A phenylalanine, displayed on a helix between an aspartate and a pair of arginines, marked this site on a response regulator from Hyphomonadaceae member Hyphobacterium sp. The binder was a 126-residue nanobody. All structures and binding outcomes here were computed, not measured.

Target sequence: MSRLVDIERKVTLLHVEDDDGDAFLTQRAFREMSSSIDLVRVTGGQDALQFIKRKGPYGDAPRTGCVLLDLNMANGDGLWLLDRMKELDASQQVPTVVLSGAPDCVAETRGYRFVSCAIVKPDNQAAFERLMAAVRRVTAMTIGIAA

Starting nanobody: EVQLVESGGGLVQAGDSLRLSCTASGRSISDYLVAWFRQAPGKEREFVSVIYVKLGLTDYADSVRGRFSISADSAKNTVYLQMNSLKPEDTAVYYCAVREINWRGNFDKEDTYDHWGQGTQVTVSS

A model of the two together, with the target as the first chain:
Amino acid sequence: MSRLVDIERKVTLLHVEDDDGDAFLTQRAFREMSSSIDLVRVTGGQDALQFIKRKGPYGDAPRTGCVLLDLNMANGDGLWLLDRMKELDASQQVPTVVLSGAPDCVAETRGYRFVSCAIVKPDNQAAFERLMAAVRRVTAMTIGIAA
Amino acid sequence: EVQLVESGGGLVQAGDSLRLSCTASGRSISDYLVAWFRQAPGKEREFVSVIYVKLGLTDYADSVRGRFSISADSAKNTVYLQMNSLKPEDTAVYYCAVREINWRGNFDKEDTYDHWGQGTQVTVSS
């Protein structure tokens, strides 16, 4: 059924997250979208950059359709990653949803045009539903599906 | 190298309960996501349940939510699947599988799991 396969195309969501628990909870939430989203997790900014550029151990990586970035990673490389992503060619630019522990993270991301939204990191079901809605909107734009 | 042995399968009546065990050797189950999958005759293998043993975090397929419960005993290096209110459609070979904590892909996808047990048959008669 080639027609059914064509309409079930999936977008790679790159989750940049160093906390294993938060990674599990995010993957659990996004299971509801598994027909349209393939979630991939990396634990730091360097790995994320290599994944996006399809370099090093990620040479066979699929094209990244959306980045979900935890700014508050322990090694502090979230803003480093945003700066490196600013330098990407237009063909490799990836819309990004930023997660932060505080509402003032919006100000920190103002200089990054590819950051589509910044959200307080979810800690309950309603917050995860808001995150999933944001990702759905961003990924619809990425694959050219009109809002 | 991790090795997994499932046990506890058998023949039961609809409405009965059954408890499956998955015992790991070689490495601690706390190093992994541990999942149960099942395969009914003529069907593809499907996700049943998962546990992140270190943190006690769990999830379930919708078809078993509220009836099945996954748990772990780290001292015995064993994961359990308690199956209550069994139905004939639960009849399948049940497989235990593990994957590394730093994972790629959704944990309900069988191709993301690195090591598998041999399976245990569960048969639920009407």

Numbering runs sequentially along each chain, not by an antibody scheme. Initially, nanobody Leu33, Val50, Tyr52, Leu57, Trp103 and Phe107 surrounded the target's Phe24, while nanobody Asp59 and Asp108 paired with its Arg31. Each variant was made from the template, the best design up to that point.

## Variant 1

L57I/N106H/F107E was predicted to bind far worse than the template, and no reliable pose emerged. Nanobody Phe107, in CDR3, had lain against target Phe24, Gln27, Arg28 and Arg31. Glutamate probably replaced that broad ring poorly, although the substitutions at Leu57, another partner of target Phe24, and the peripheral Asn106 may have contributed.

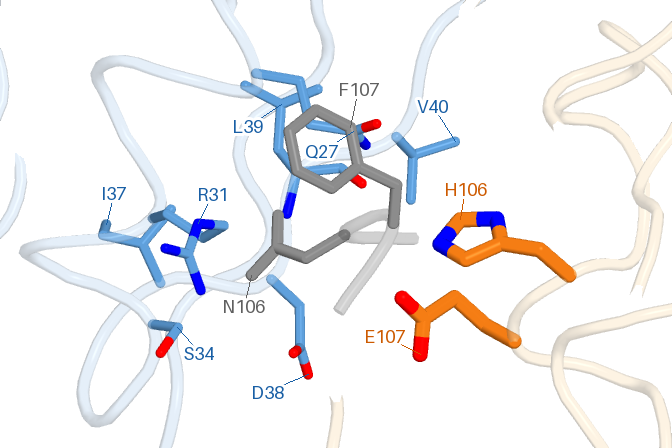
F107E and N106H overlaid on the template pose near target Gln27, Arg31 and Leu39, with old side chains gray, new ones orange and target residues blue. Dashes in these pictures mark polar contacts in a single prediction; the description keeps to bonds found in a majority of the models.

## Variant 2

With I101L/R104K/F107Y, the nanobody was expected to bind more tightly. Tyr107 kept the old ring's packing. Leu101 retained contact with target Asp20, reached Phe24 and made a backbone hydrogen bond to Gln27. Lys104 gave up close packing on target Val40, while nanobody Asn102 and Trp103 gained hydrogen bonds to target Arg41. No single substitution could be credited, and all three entered the template.

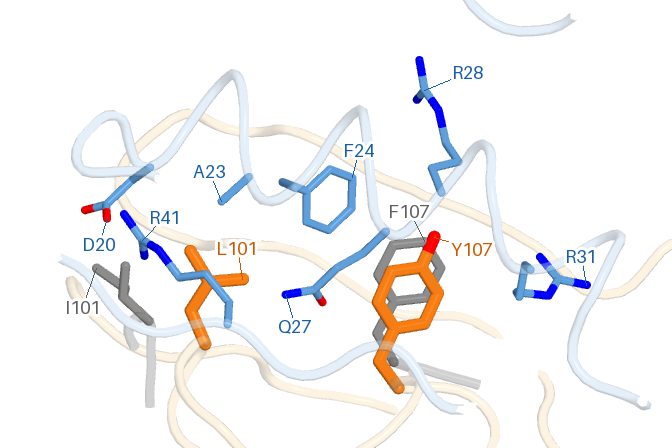
F107Y and I101L beside target Asp20, Phe24, Gln27 and Arg28.

## Variant 3

Predicted binding rose with D108L, which was carried forward. The CDR3 aspartate had formed a salt bridge with target Arg31; leucine kept only the packing. The pose shifted, and framework Asp62 now paired with that arginine, while nanobody Tyr52 lost its hydrogen bond to target Asp20 and Asn102 gained one through its backbone. Leucine plausibly suited the arginine's aliphatic stem, with nanobody Asp59 and Asp62 satisfying the charge.

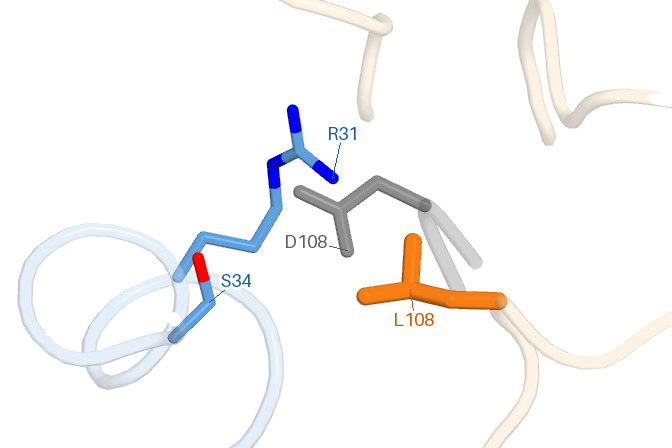
D108L beside target Arg31 and Ser34.

## Variant 4

Y32F/N102R/Y107R fell far short of the template in predicted binding and yielded no dependable pose. Nanobody Tyr107 had packed on target Phe24 and Gln27 and hydrogen-bonded to the Arg28 backbone. Arginine there removed a ring and brought positive charge toward a basic patch, a likely liability. Nanobody Asn102 had bonded through its backbone, and Tyr32 had made no lasting contact.

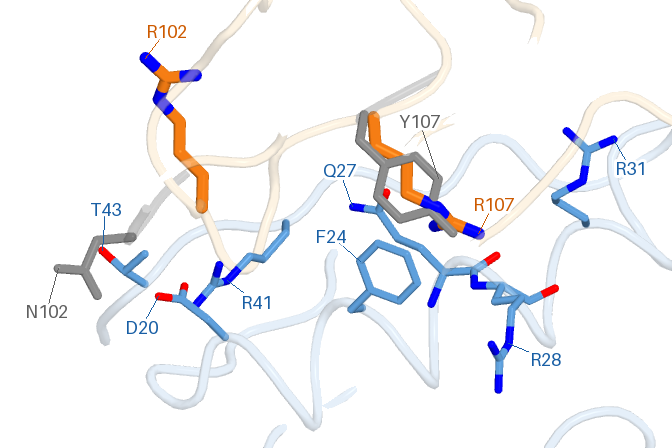
Y107R and N102R overlaid on the template pose near target Asp20, Phe24, Arg28 and Arg41.

## Variant 5

Carrying K54S/N102K/L108N, the nanobody was predicted to bind much as before, and the template stood. Lys102 kept the backbone hydrogen bond to target Asp20 and added a bond to the Asp18 backbone. Asn108 only grazed target Arg31, where leucine had packed, and position 54 stayed clear of the interface. A gain and a loss may have cancelled.

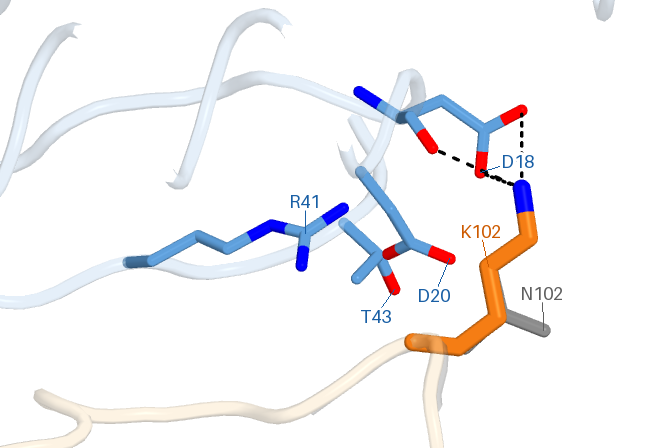
N102K near target Asp18, Asp20 and Arg41.

## Variant 6

Computed binding dropped steeply with N102F/N106R/Y107H, leaving no credible pose. Nanobody Asn106 had hydrogen-bonded to the backbone of target Leu39, a short link that arginine might not reproduce. Histidine offered target Phe24 a smaller, more polar ring than tyrosine. Neither effect could be separated from the added bulk at nanobody position 102.

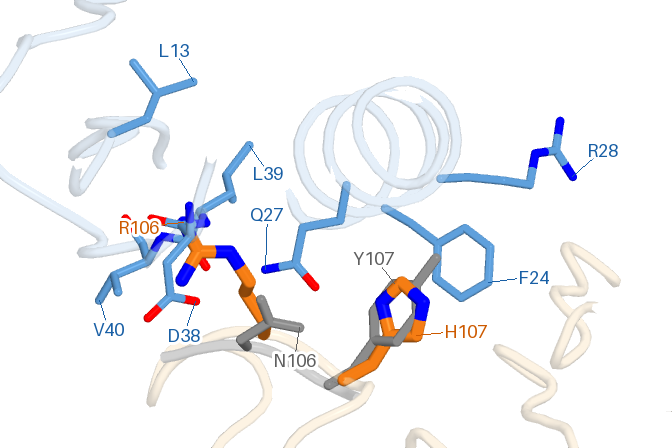
N106R and Y107H overlaid on the template pose near target Phe24, Gln27 and Leu39.

## Variant 7

K54S/R99I/N102K outperformed the template in predicted binding and replaced it. Lys102 again reached the backbone of target Asp18, and nanobody Leu101, Trp103 and Asn106 gained contacts with target Asp20 or Gln27. Neither position 54 nor 99 touched the target steadily, before or after. Unlike variant 5, this design kept Leu108 and carried Ile99, so the advantage could reflect retained packing, an indirect effect on CDR3, or both.

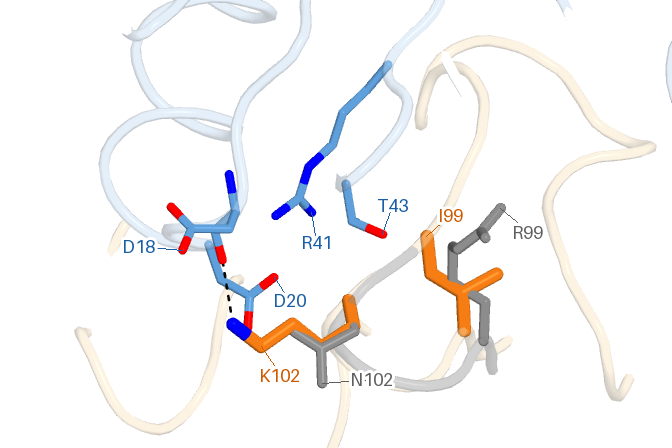
N102K and R99I, with target Asp18, Asp20 and Arg41.

## Variant 8

Once D59E/K102Q/W103L was introduced, the modelled nanobody bound far more loosely. Leu103 kept some of tryptophan's packing but lost target Asp20 and the hydrogen bond to Gln27, which its side chain could not donate. Gln102 touched target Thr43 instead of bonding to Asp18 and Asp20. In CDR2, Glu59 preserved the salt bridge to target Arg31 without the packing, and nanobody Asp62 lost its bridge. The damage was probably cumulative.

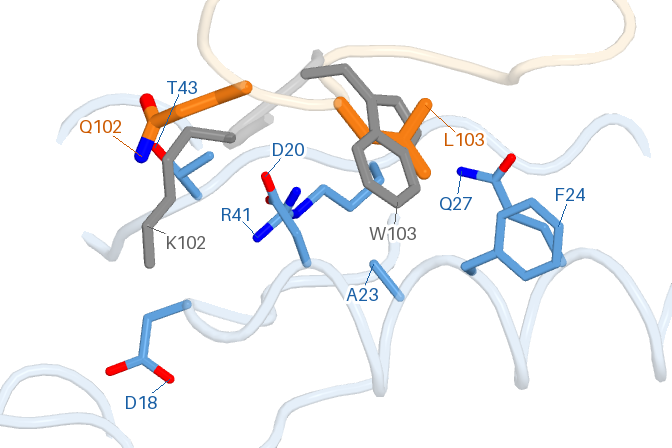
W103L and K102Q near target Asp18, Asp20, Phe24, Gln27 and Thr43.

## Variant 9

Predicted binding fell sharply with L33P/L57F/W103L. Pro33, in CDR1, still touched target Phe24, and Phe57, in CDR2, added Arg28 to leucine's contacts. Leu103, however, lost target Asp20, Ala23 and Gln27, and nanobody Val50 left Phe24. Extra contact in CDR2 apparently did not compensate, though proline may also have disturbed its loop.

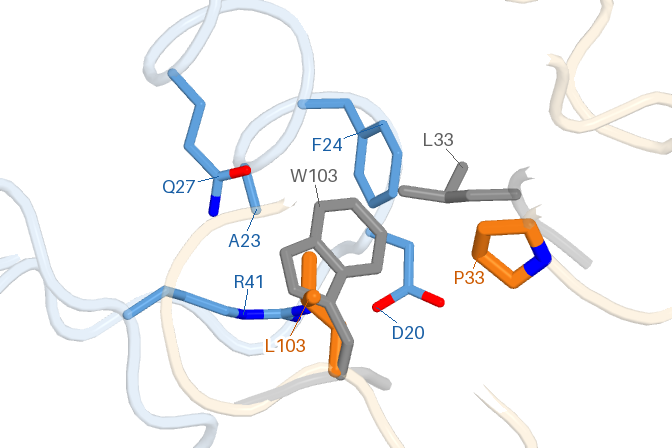
W103L and L33P, with target Asp20, Ala23, Phe24 and Gln27.

## Variant 10

G105D/N106I/Y107R greatly underperformed the template in the prediction, with no trustworthy pose. Nanobody Gly105 had made backbone hydrogen bonds to target Gln27 and Arg41, a close approach that may leave no room for a side chain. Isoleucine could not supply Asn106's side-chain hydrogen bond, and arginine again displaced the ring at 107.

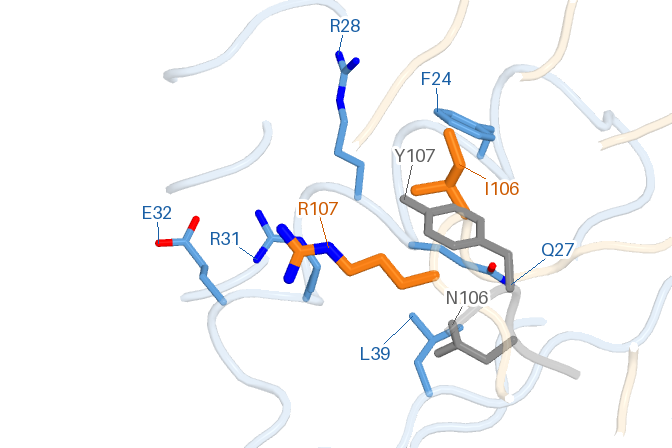
Y107R and N106I overlaid on the template pose near target Phe24, Gln27, Arg28 and Leu39.

## Variant 11

With L57Y/D59V/G105S, the nanobody was expected to bind far more weakly and could not be placed with confidence. Valine removed the charge that had paired with target Arg31, tyrosine enlarged a residue resting on target Phe24 and Leu25, and serine added bulk at the glycine. Any of these could have unsettled the complex.

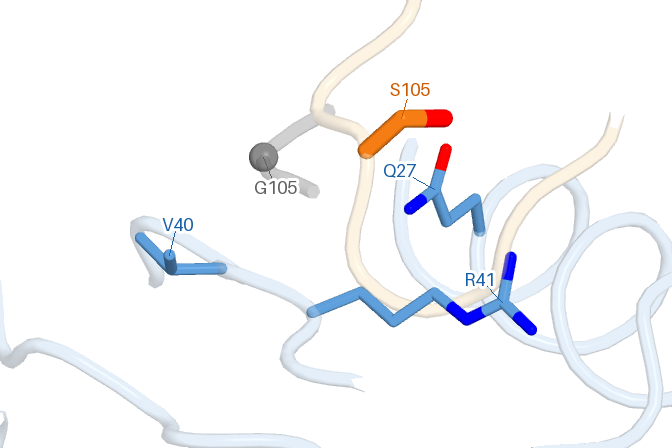
G105S overlaid on the template pose near target Gln27, Val40 and Arg41.

## Variant 12

Computed affinity declined heavily with Y52Q/L101R/W103L. All three original side chains had packed on target Asp20, and none of their replacements did. Gln52 still touched target Phe24, Arg101 found no steady partner, and Leu103 kept only its backbone bond to target Arg41. Nanobody Lys102 gained a salt bridge to target Asp20 but also approached the like-charged Arg41, seemingly a poor exchange for the lost packing.

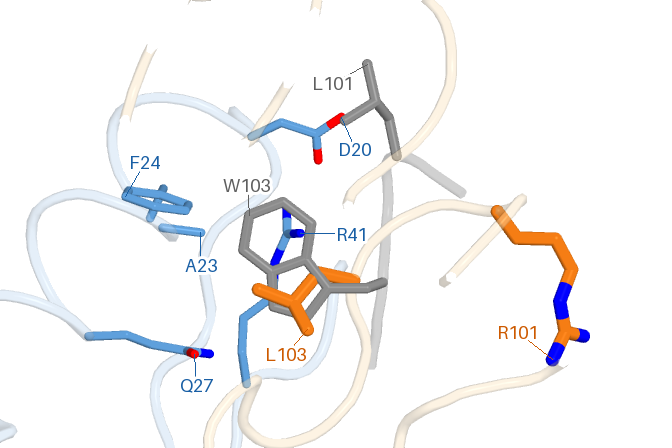
W103L and L101R, with target Asp20, Ala23, Phe24 and Arg41.

## Variant 13

D59N/G105N/Y107F trailed the template by a wide margin in predicted binding, without a convincing pose. Phenylalanine lacked the hydroxyl for bonding to the target's Arg28 backbone, but it had served at 107 in the starting design. Suspicion therefore fell more on neutralizing Asp59, the partner of target Arg31, and on replacing Gly105.

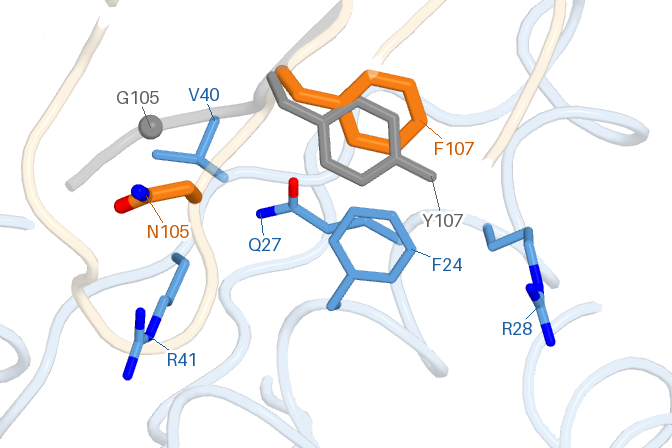
Y107F and G105N overlaid on the template pose near target Phe24, Gln27, Arg28 and Arg41.

## Variant 14

Bearing L33I/D59S/K104W, the nanobody was predicted to bind much less tightly. Ile33 lost leucine's contact with target Phe24. Ser59 touched target Phe24 and Arg28 but abandoned the Arg31 salt bridge. Trp104 merely brushed target Arg41, whereas lysine had paired with Asp47, and nanobody Lys102 lost its hydrogen bonds. The forfeited charge pairs offered a plausible, though unisolated, explanation.

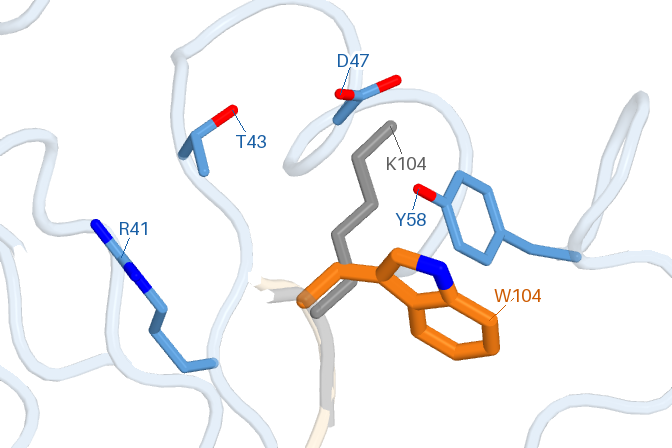
K104W near target Arg41, Thr43, Asp47 and Tyr58.

## Variant 15

Predicted binding went far down with D59S/L101F/Y107K, and no reliable pose was found. Serine again removed an acidic partner of target Arg31, while lysine put positive charge in place of a ring near target Phe24 and Arg28. Phe101 may also have crowded target Asp20, where leucine had packed.

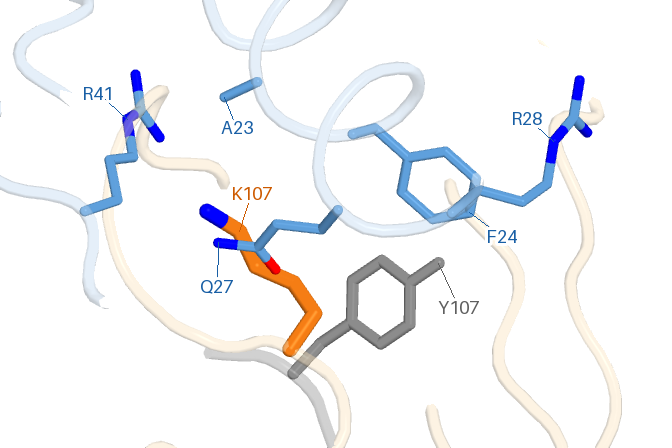
Y107K overlaid on the template pose near target Phe24, Gln27 and Arg28.

## The resulting design

Variant 7 was the best overall. It combined K54S/R99I/I101L/N102K/R104K/F107Y/D108L, had a confidently modelled interface, and was predicted to bind far better than the starting nanobody.

Final sequence: EVQLVESGGGLVQAGDSLRLSCTASGRSISDYLVAWFRQAPGKEREFVSVIYVSLGLTDYADSVRGRFSISADSAKNTVYLQMNSLKPEDTAVYYCAVIELKWKGNYLKEDTYDHWGQGTQVTVSS

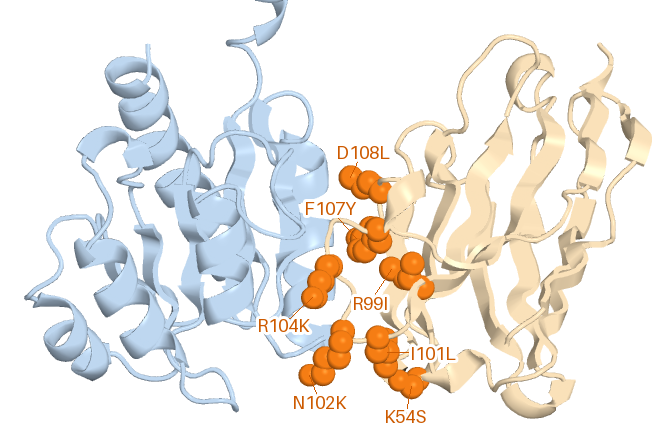
The final complex, with the target pale blue, the nanobody pale orange and side chains that differ from the start as orange spheres.

The predictions favored a hydrophobic collar around target Phe24, built from nanobody Leu33, Val50, Tyr52, Leu57 and the large aromatics Trp103 and Tyr107. Target Arg31 was best served by acids at nanobody positions 59 and 62, with leucine at 108 alongside. In CDR3, the favored design laid Leu101 against target Asp20, directed Lys102 toward the target's Asp18 backbone and Lys104 toward its Asp47, and held the target's strand through Gly105 and Asn106.

The predictions disfavored every variant that replaced Asp59, Trp103 or Gly105, or put a charged residue or histidine at 107. Those substitutions always came with others, so they mark risks to avoid rather than individually proven causes.